# Fitting a nanobody to a SiaC family domain

A surface that mixes greasy and acidic side chains poses a double problem: a binder must cover the nonpolar parts without stripping water from carboxylates that it cannot pair with. This largely helical site, on a SiaC family regulatory phosphoprotein domain-containing protein from unclassified Bacteroidota, sets leucine, methionine and tyrosine among aspartate and glutamate.

Target sequence: MNAQIIEPTIQTPYICFDPHNNKFEISGKSLPEDADEFYKPLIKWLENYKKNPNKETNFNIKLDYYNTSSARYINTIIKVLANLSLTHKVKIFWYYREIDEDMQLMGEGYSESTGVDFELVEI

Starting nanobody (VHH): QVQLVESGGGLVQAGDSLRLSCAASGLNMRYYSLGWFRQAPGREREFVASIFGTGSTTYGTDSVKGRFAISRDNAKNTMYLQMNSLKPEDTAVYYCAADHIISLSDDADYWGQGTQVTVSS

Computed backbone of the complex, before any changes:
């Protein structure tokens, strides 16, 4: 399965979905003008990845900031990974800056609500 | 199971104040955004205000910011909307909503049944 790599912009995050190198990352800022256009292909990629996934998926979410429309898609990505975790080993690394109490609470809430193996990483 | 129950609506005159309450059950308010939407007859549902578990608040329009104040009481698992200087254009059904994101949108996971606020001139 081909890697999905998108370079960051001032409005969109870096994306690296690379099964061969076992690297999965969303990082930066997510303020897309059209969140549907940016994220729907990524959701489709992940749904296809679930058909023949790696034995272990380590997924890094390192977002400095994201808007409401992006948050719906971050929710969906976490739900796709939670579904994958029912059959394969999945670990989500959720990064937050020490001063960003909102981001920390979001990660804690996702860990509690999904039961997926979350590691909350202070930066 | 999550339930959101609004109260505090009613009929008031322009310039009056009201306080709406949203009692939440079946969720830990710490991890949720809670807030208010309103819908007047023939109009689309409109975001009014929200508050996240940290106390961070967001308001929809400039007209609302100066007159409405959102707050929460984690001990009572209840969120409030203090509405001051009410105007006839504030007449609407007010809905409490909750979602597991920092900000609240009109596709939120949980909704109350609504409480009517009517402001007469």

All structures and effects on binding described here are computed, not measured. Numbering is sequential along each chain, with no antibody scheme applied, and residues belong to the binder unless marked as the target's. Each round mutates the incumbent, the best design so far.

## Round 1: F52L+H100L+I102P

F52L+H100L+I102P is predicted to be neutral, so the starting design stays. In CDR3, L100 still lies against target G109 and Y110 but cannot make histidine's hydrogen bonds to their backbone. P102 keeps target M106 and lets go of target D102. In CDR2, L52 loses the phenyl ring's contacts with target D102, L105 and M106. The contacts do not explain why these losses cost so little.

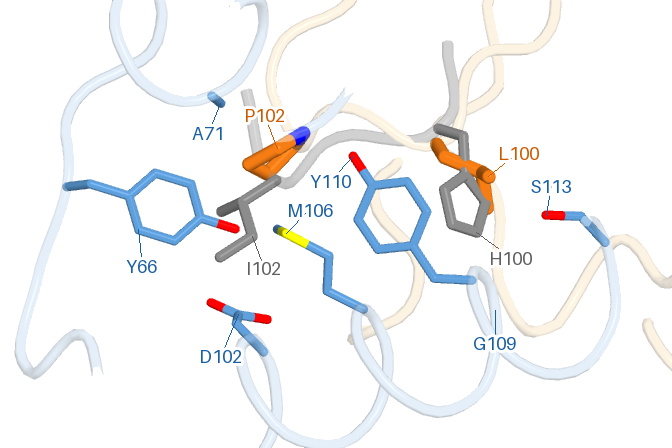
H100L and I102P near target D102, M106, G109 and Y110, with old side chains gray, new ones orange and target residues blue. Dashes in these pictures mark polar contacts in a single prediction; the discussion ignores those that don't recur across predictions.

## Round 2: T54S+H100L+I102P+S103E

T54S+H100L+I102P+S103E ranks better and becomes the incumbent. P102 nestles against target Y66, A71 and M106, while L100 covers target G109 and Y110. The longer E103 keeps serine's hydrogen bond to target T68 and adds packing there. In CDR2, S54 gives up threonine's packing and bonds to target D102 through its backbone. Proline may usefully stiffen CDR3, but H100L and I102P also appear in the neutral round 1, so context seems to matter.

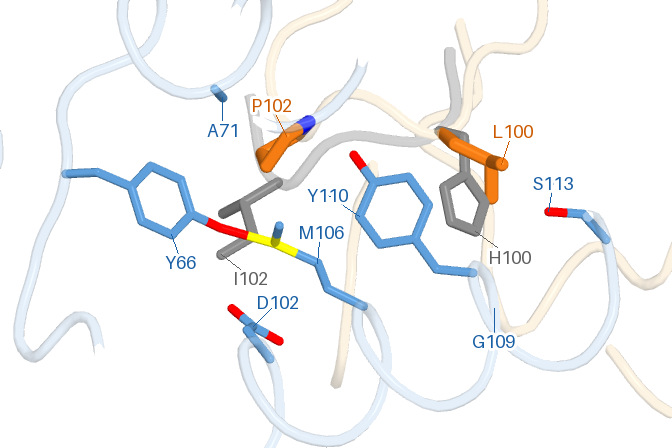
H100L and I102P beside target Y66, A71, M106 and Y110.

## Round 3: Y31N+Y32M+G53L+D107F

With Y31N+Y32M+G53L+D107F, predicted binding is far weaker. In the incumbent, Y31 of CDR1 spreads across target L105, E108, G109 and E112, whereas the other mutated residues only graze the surface. Losing that ring is a plausible cause, but the variant cannot be placed reliably.

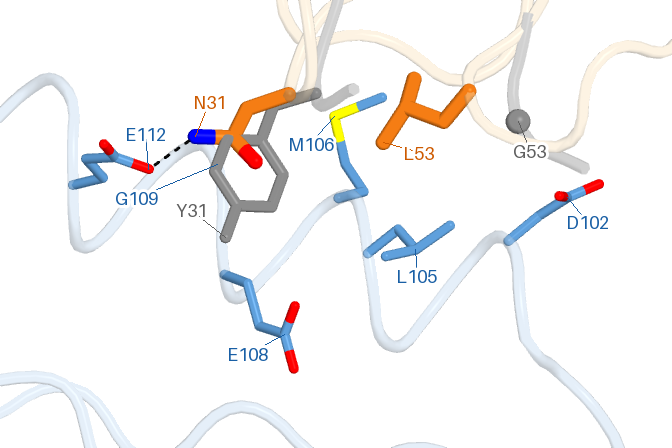
Y31N and G53L with target D102, L105, E108 and E112.

## Round 4: Y31D+F52Y+S54V+L100I

Y31D+F52Y+S54V+L100I ranks far worse, and its binding geometry is uncertain. Aspartate brings negative charge to a position beside target E108 and E112, which may repel it. The other mutations alter residues that meet target D102, G109 and Y110, so the blame may be shared.

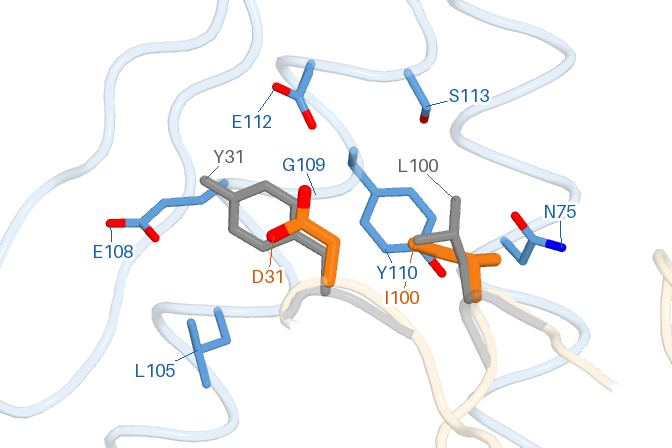
Y31D and L100I laid onto the incumbent's pose, near target E108, G109, Y110 and E112.

## Round 5: R30Y+Y31S+G53E+P102L

R30Y+Y31S+G53E+P102L is predicted to be strongly deleterious, and no dependable complex emerges. It replaces R30 and Y31, both resting on target L105, along with the proline against target Y66, A71 and M106. Glutamate at CDR2 position 53 may also be repelled by target D102.

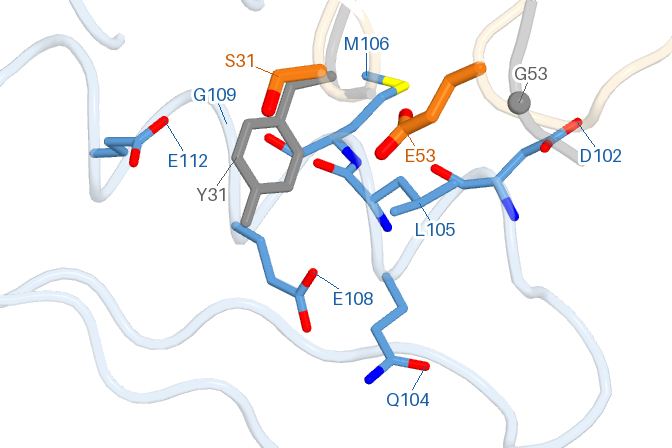
Y31S and G53E superimposed on the incumbent's pose, with target D102, L105 and E108.

## Round 6: S33A+S54T+I101V+E103T

S33A+S54T+I101V+E103T ranks level with the incumbent and is not kept. Valine meets target A71, R72 and N75 just as isoleucine does, and threonine's hydroxyl preserves the hydrogen bond from position 103 to target T68. T54 trades a backbone bond to target D102 for packing against target E101, while position 33 stays out of contact. The chemistry appears largely interchangeable.

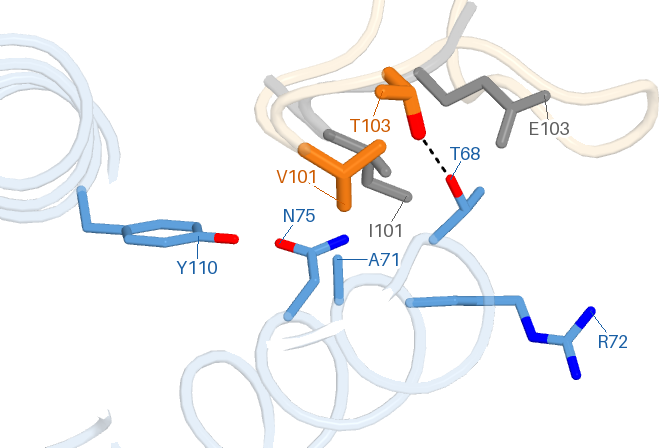
I101V and E103T beside target T68, A71, R72 and N75.

## Round 7: Y32K+F52G+G53E+I101T

For Y32K+F52G+G53E+I101T, predicted binding is much weaker, with no trustworthy placement. CDR2 loses the ring that rests on target D102 and gains an acid nearby. Threonine adds polarity where I101 meets target A71, R72 and N75. Either change could be costly.

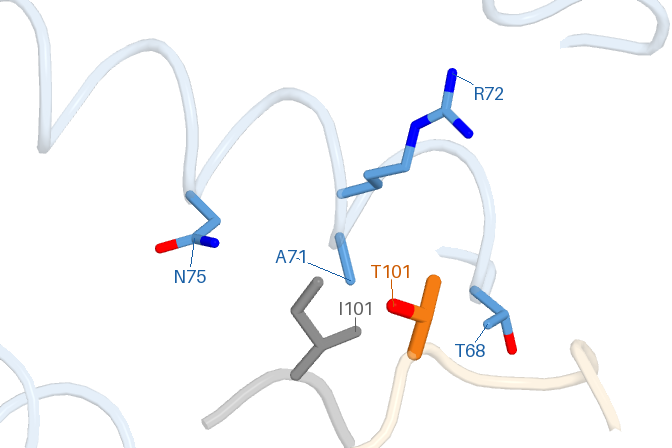
I101T laid onto the incumbent's pose, with target T68, A71, R72 and N75.

## Round 8: F52L+I101V+D109S

F52L+I101V+D109S ranks far better and is carried forward. L52 retains contact with target D102, V101 shifts from target R72 and N75 to target T68 while keeping target A71, and S109 in CDR3 drops a marginal contact with target K79.

Elsewhere, S54 gains a hydrogen bond to target D102, D99 forms a salt bridge with target R72, and the L100 backbone bonds to target Y110, although the E103 side chain leaves target T68. Smaller side chains may let the loops seat better. No mutation earns sole credit, and F52L and I101V have each appeared in a neutral combination.

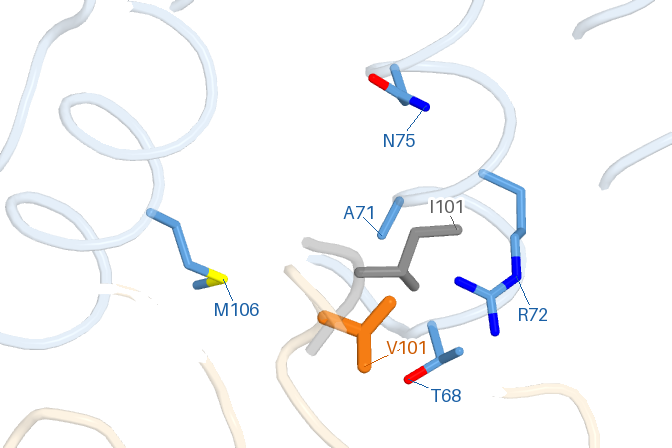
I101V among target T68, A71, R72, N75 and M106.

## Round 9: Y31N+V101H+P102L

Y31N+V101H+P102L is predicted to be highly deleterious. N31 hydrogen-bonds to target E108 and the backbone of target L105, but of tyrosine's broad packing only target G109 remains. H101 adds contact with target Y66, while L102 leaves target Y66, N67 and T68 for target Y65 and D102. The new polar bonds apparently cannot offset the altered packing.

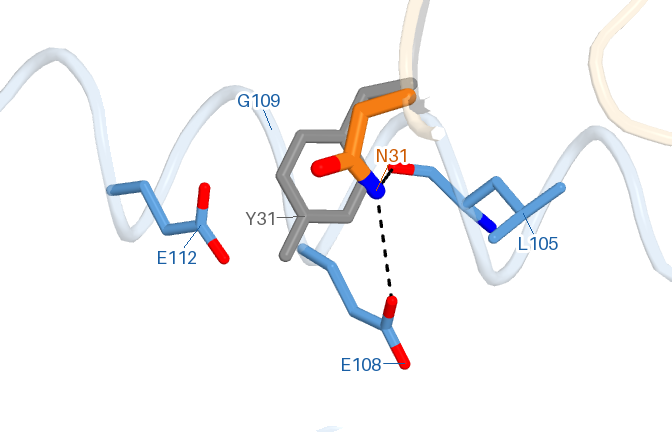
Y31N against target L105, E108, G109 and E112.

## Round 10: L52Q+D99P+L100S+D107S

L52Q+D99P+L100S+D107S gives far weaker predicted binding. Removing the CDR3 aspartates abolishes their salt bridges to target R72. The small, polar S100 no longer covers target G109 and Y110, and Q52 only brushes target D102. The nanobody shifts position, plausibly because charge pairing and nonpolar packing disappear together.

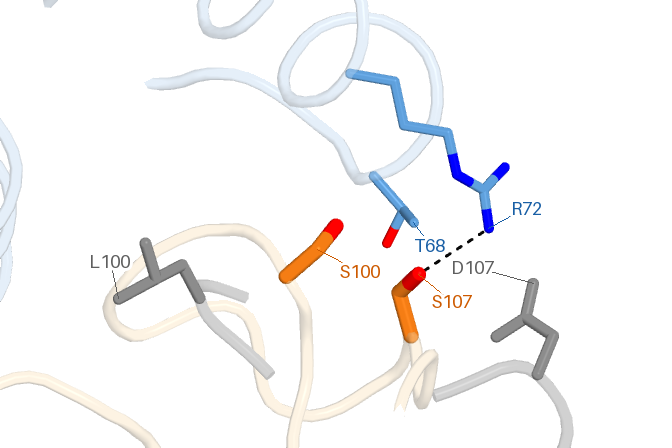
L100S and D107S near target T68 and R72, with the old binder laid onto the new pose.

## Round 11: Y31G+L52F+V101L

Y31G+L52F+V101L ranks much worse and yields no reliable arrangement. Glycine has no side chain to cover the helix from target L105 to E112, and the other mutations add bulk beside target D102, T68 and A71. Since earlier incumbents tolerate F52, suspicion falls more on positions 31 and 101.

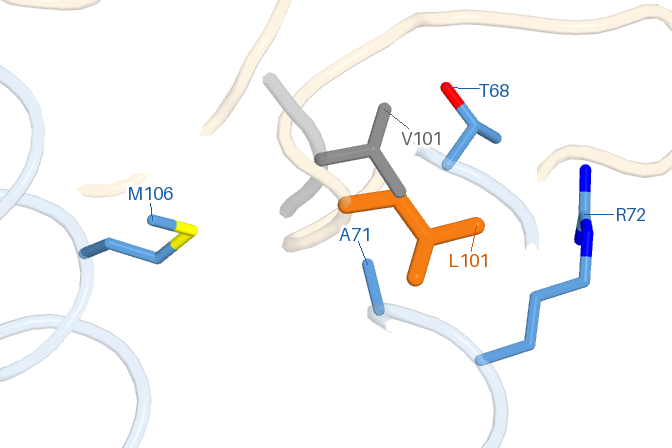
V101L with target T68, A71, R72 and M106.

## Round 12: T58N+S105T+S109D

With T58N+S105T+S109D, predicted binding is far weaker. N58 in CDR2 makes no lasting contact, and T105, like serine, skims target T68 and R72. Restored D109 forms a salt bridge with target K79, yet L52 leaves target D102, and the S54 and L100 backbones lose their bonds to target D102 and Y110, respectively. A peripheral charge pair may draw the binder out of a better seat, though its effect is not isolated.

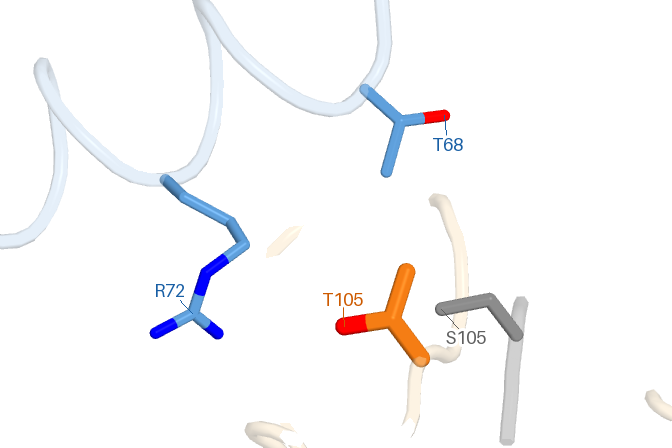
S105T beside target T68 and R72.

## Round 13: G53Y+V101L+P102T

G53Y+V101L+P102T ranks far worse. Y53 loses glycine's backbone hydrogen bond to target D102, and neighboring L52 and S54 lose contacts too. The binder moves, bringing L101 onto target M106, G109 and Y110 and leaving T102 with only glancing contacts. Position 53 may have little room for a side chain.

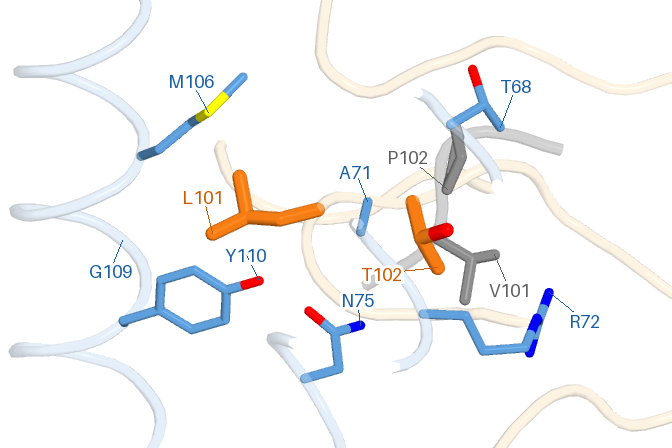
V101L and P102T near target T68, A71, M106 and Y110, with the old binder laid onto the new pose.

## Round 14: P102V+E103I+D107N

P102V+E103I+D107N is predicted to be strongly deleterious. Proline spans target Y66, N67, T68 and M106, whereas valine reaches only target Y65, which I103 also meets. Uncharged N107 cannot keep the salt bridge to target R72, and D99 loses its own. Fresh contacts from L100 and V101 to target Y66 seem insufficient compensation.

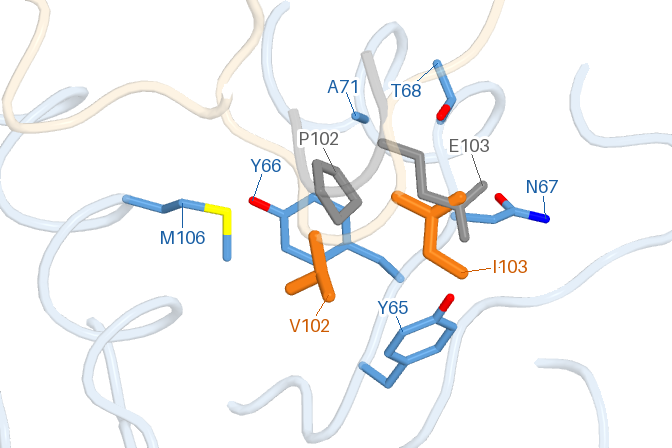
P102V and E103I beside target Y65, Y66, N67 and T68.

## Round 15: M29I+S33A+D106E

M29I+S33A+D106E is predicted to be beneficial and becomes the incumbent. None of these CDR1 and CDR3 positions holds a steady target contact before or after, so any effect is probably indirect, perhaps through loop shape. L100 gains a backbone bond to target Y66 and packing against target M106, and V101 trades target A71 for target Y66. The salt bridge from D99 to target R72 is lost.

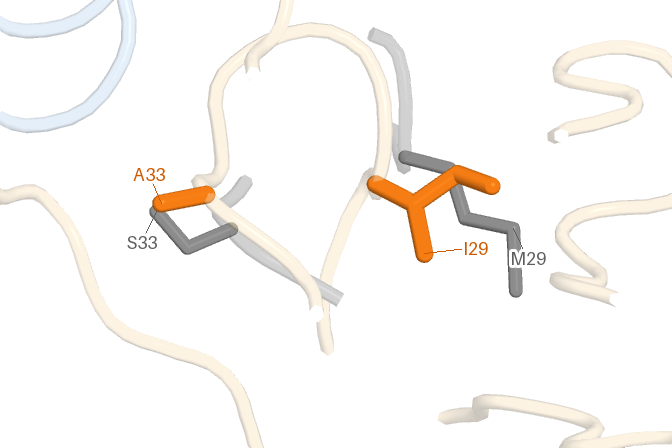
M29I and S33A, with no target residue close enough to draw.

## What this target wants

The round 15 design is the overall best and ranks far better than the start, with a confidently predicted interface. It carries M29I+S33A+F52L+T54S+H100L+I101V+I102P+S103E+D106E+D109S.

Final sequence: QVQLVESGGGLVQAGDSLRLSCAASGLNIRYYALGWFRQAPGREREFVASILGSGSTTYGTDSVKGRFAISRDNAKNTMYLQMNSLKPEDTAVYYCAADLVPELSEDASYWGQGTQVTVSS

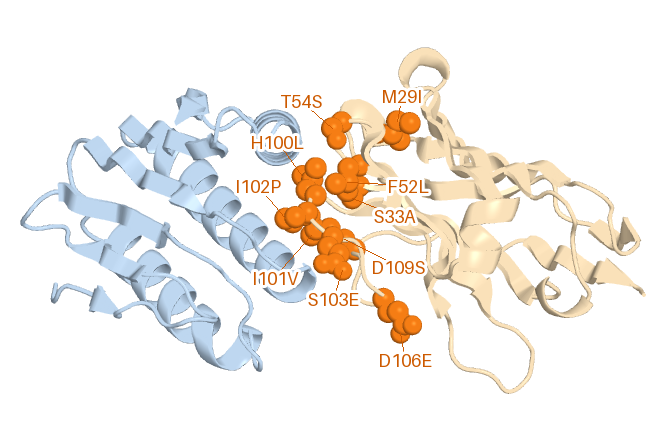
The final complex, with the target pale blue, the binder pale orange and side chains that differ from the start as orange spheres.

Because the mutations come in groups, preferences at single positions are inferences. The predictions favor a compact nonpolar stretch in CDR3: leucine at 100 over target M106, G109 and Y110, valine or isoleucine at 101, and proline at 102 against target Y65, Y66 and M106. In CDR1 they favor tyrosine at 31, whose ring can plausibly lie close to the helix where target G109 lacks a side chain.

Around target D102, they favor leucine at 52, glycine at 53 and a small hydroxyl side chain at 54. Polar pairings complete the modelled interface: R30 with target E108, E103 with target Y65, and S105 with target T68, against which D107 also rests.

The predictions disfavor every tested combination that replaces Y31, G53, P102 or D107. They also argue against new acids at 31 or 53, leucine or polar residues at 101, and gaining a peripheral salt bridge at the expense of central packing and backbone hydrogen bonds.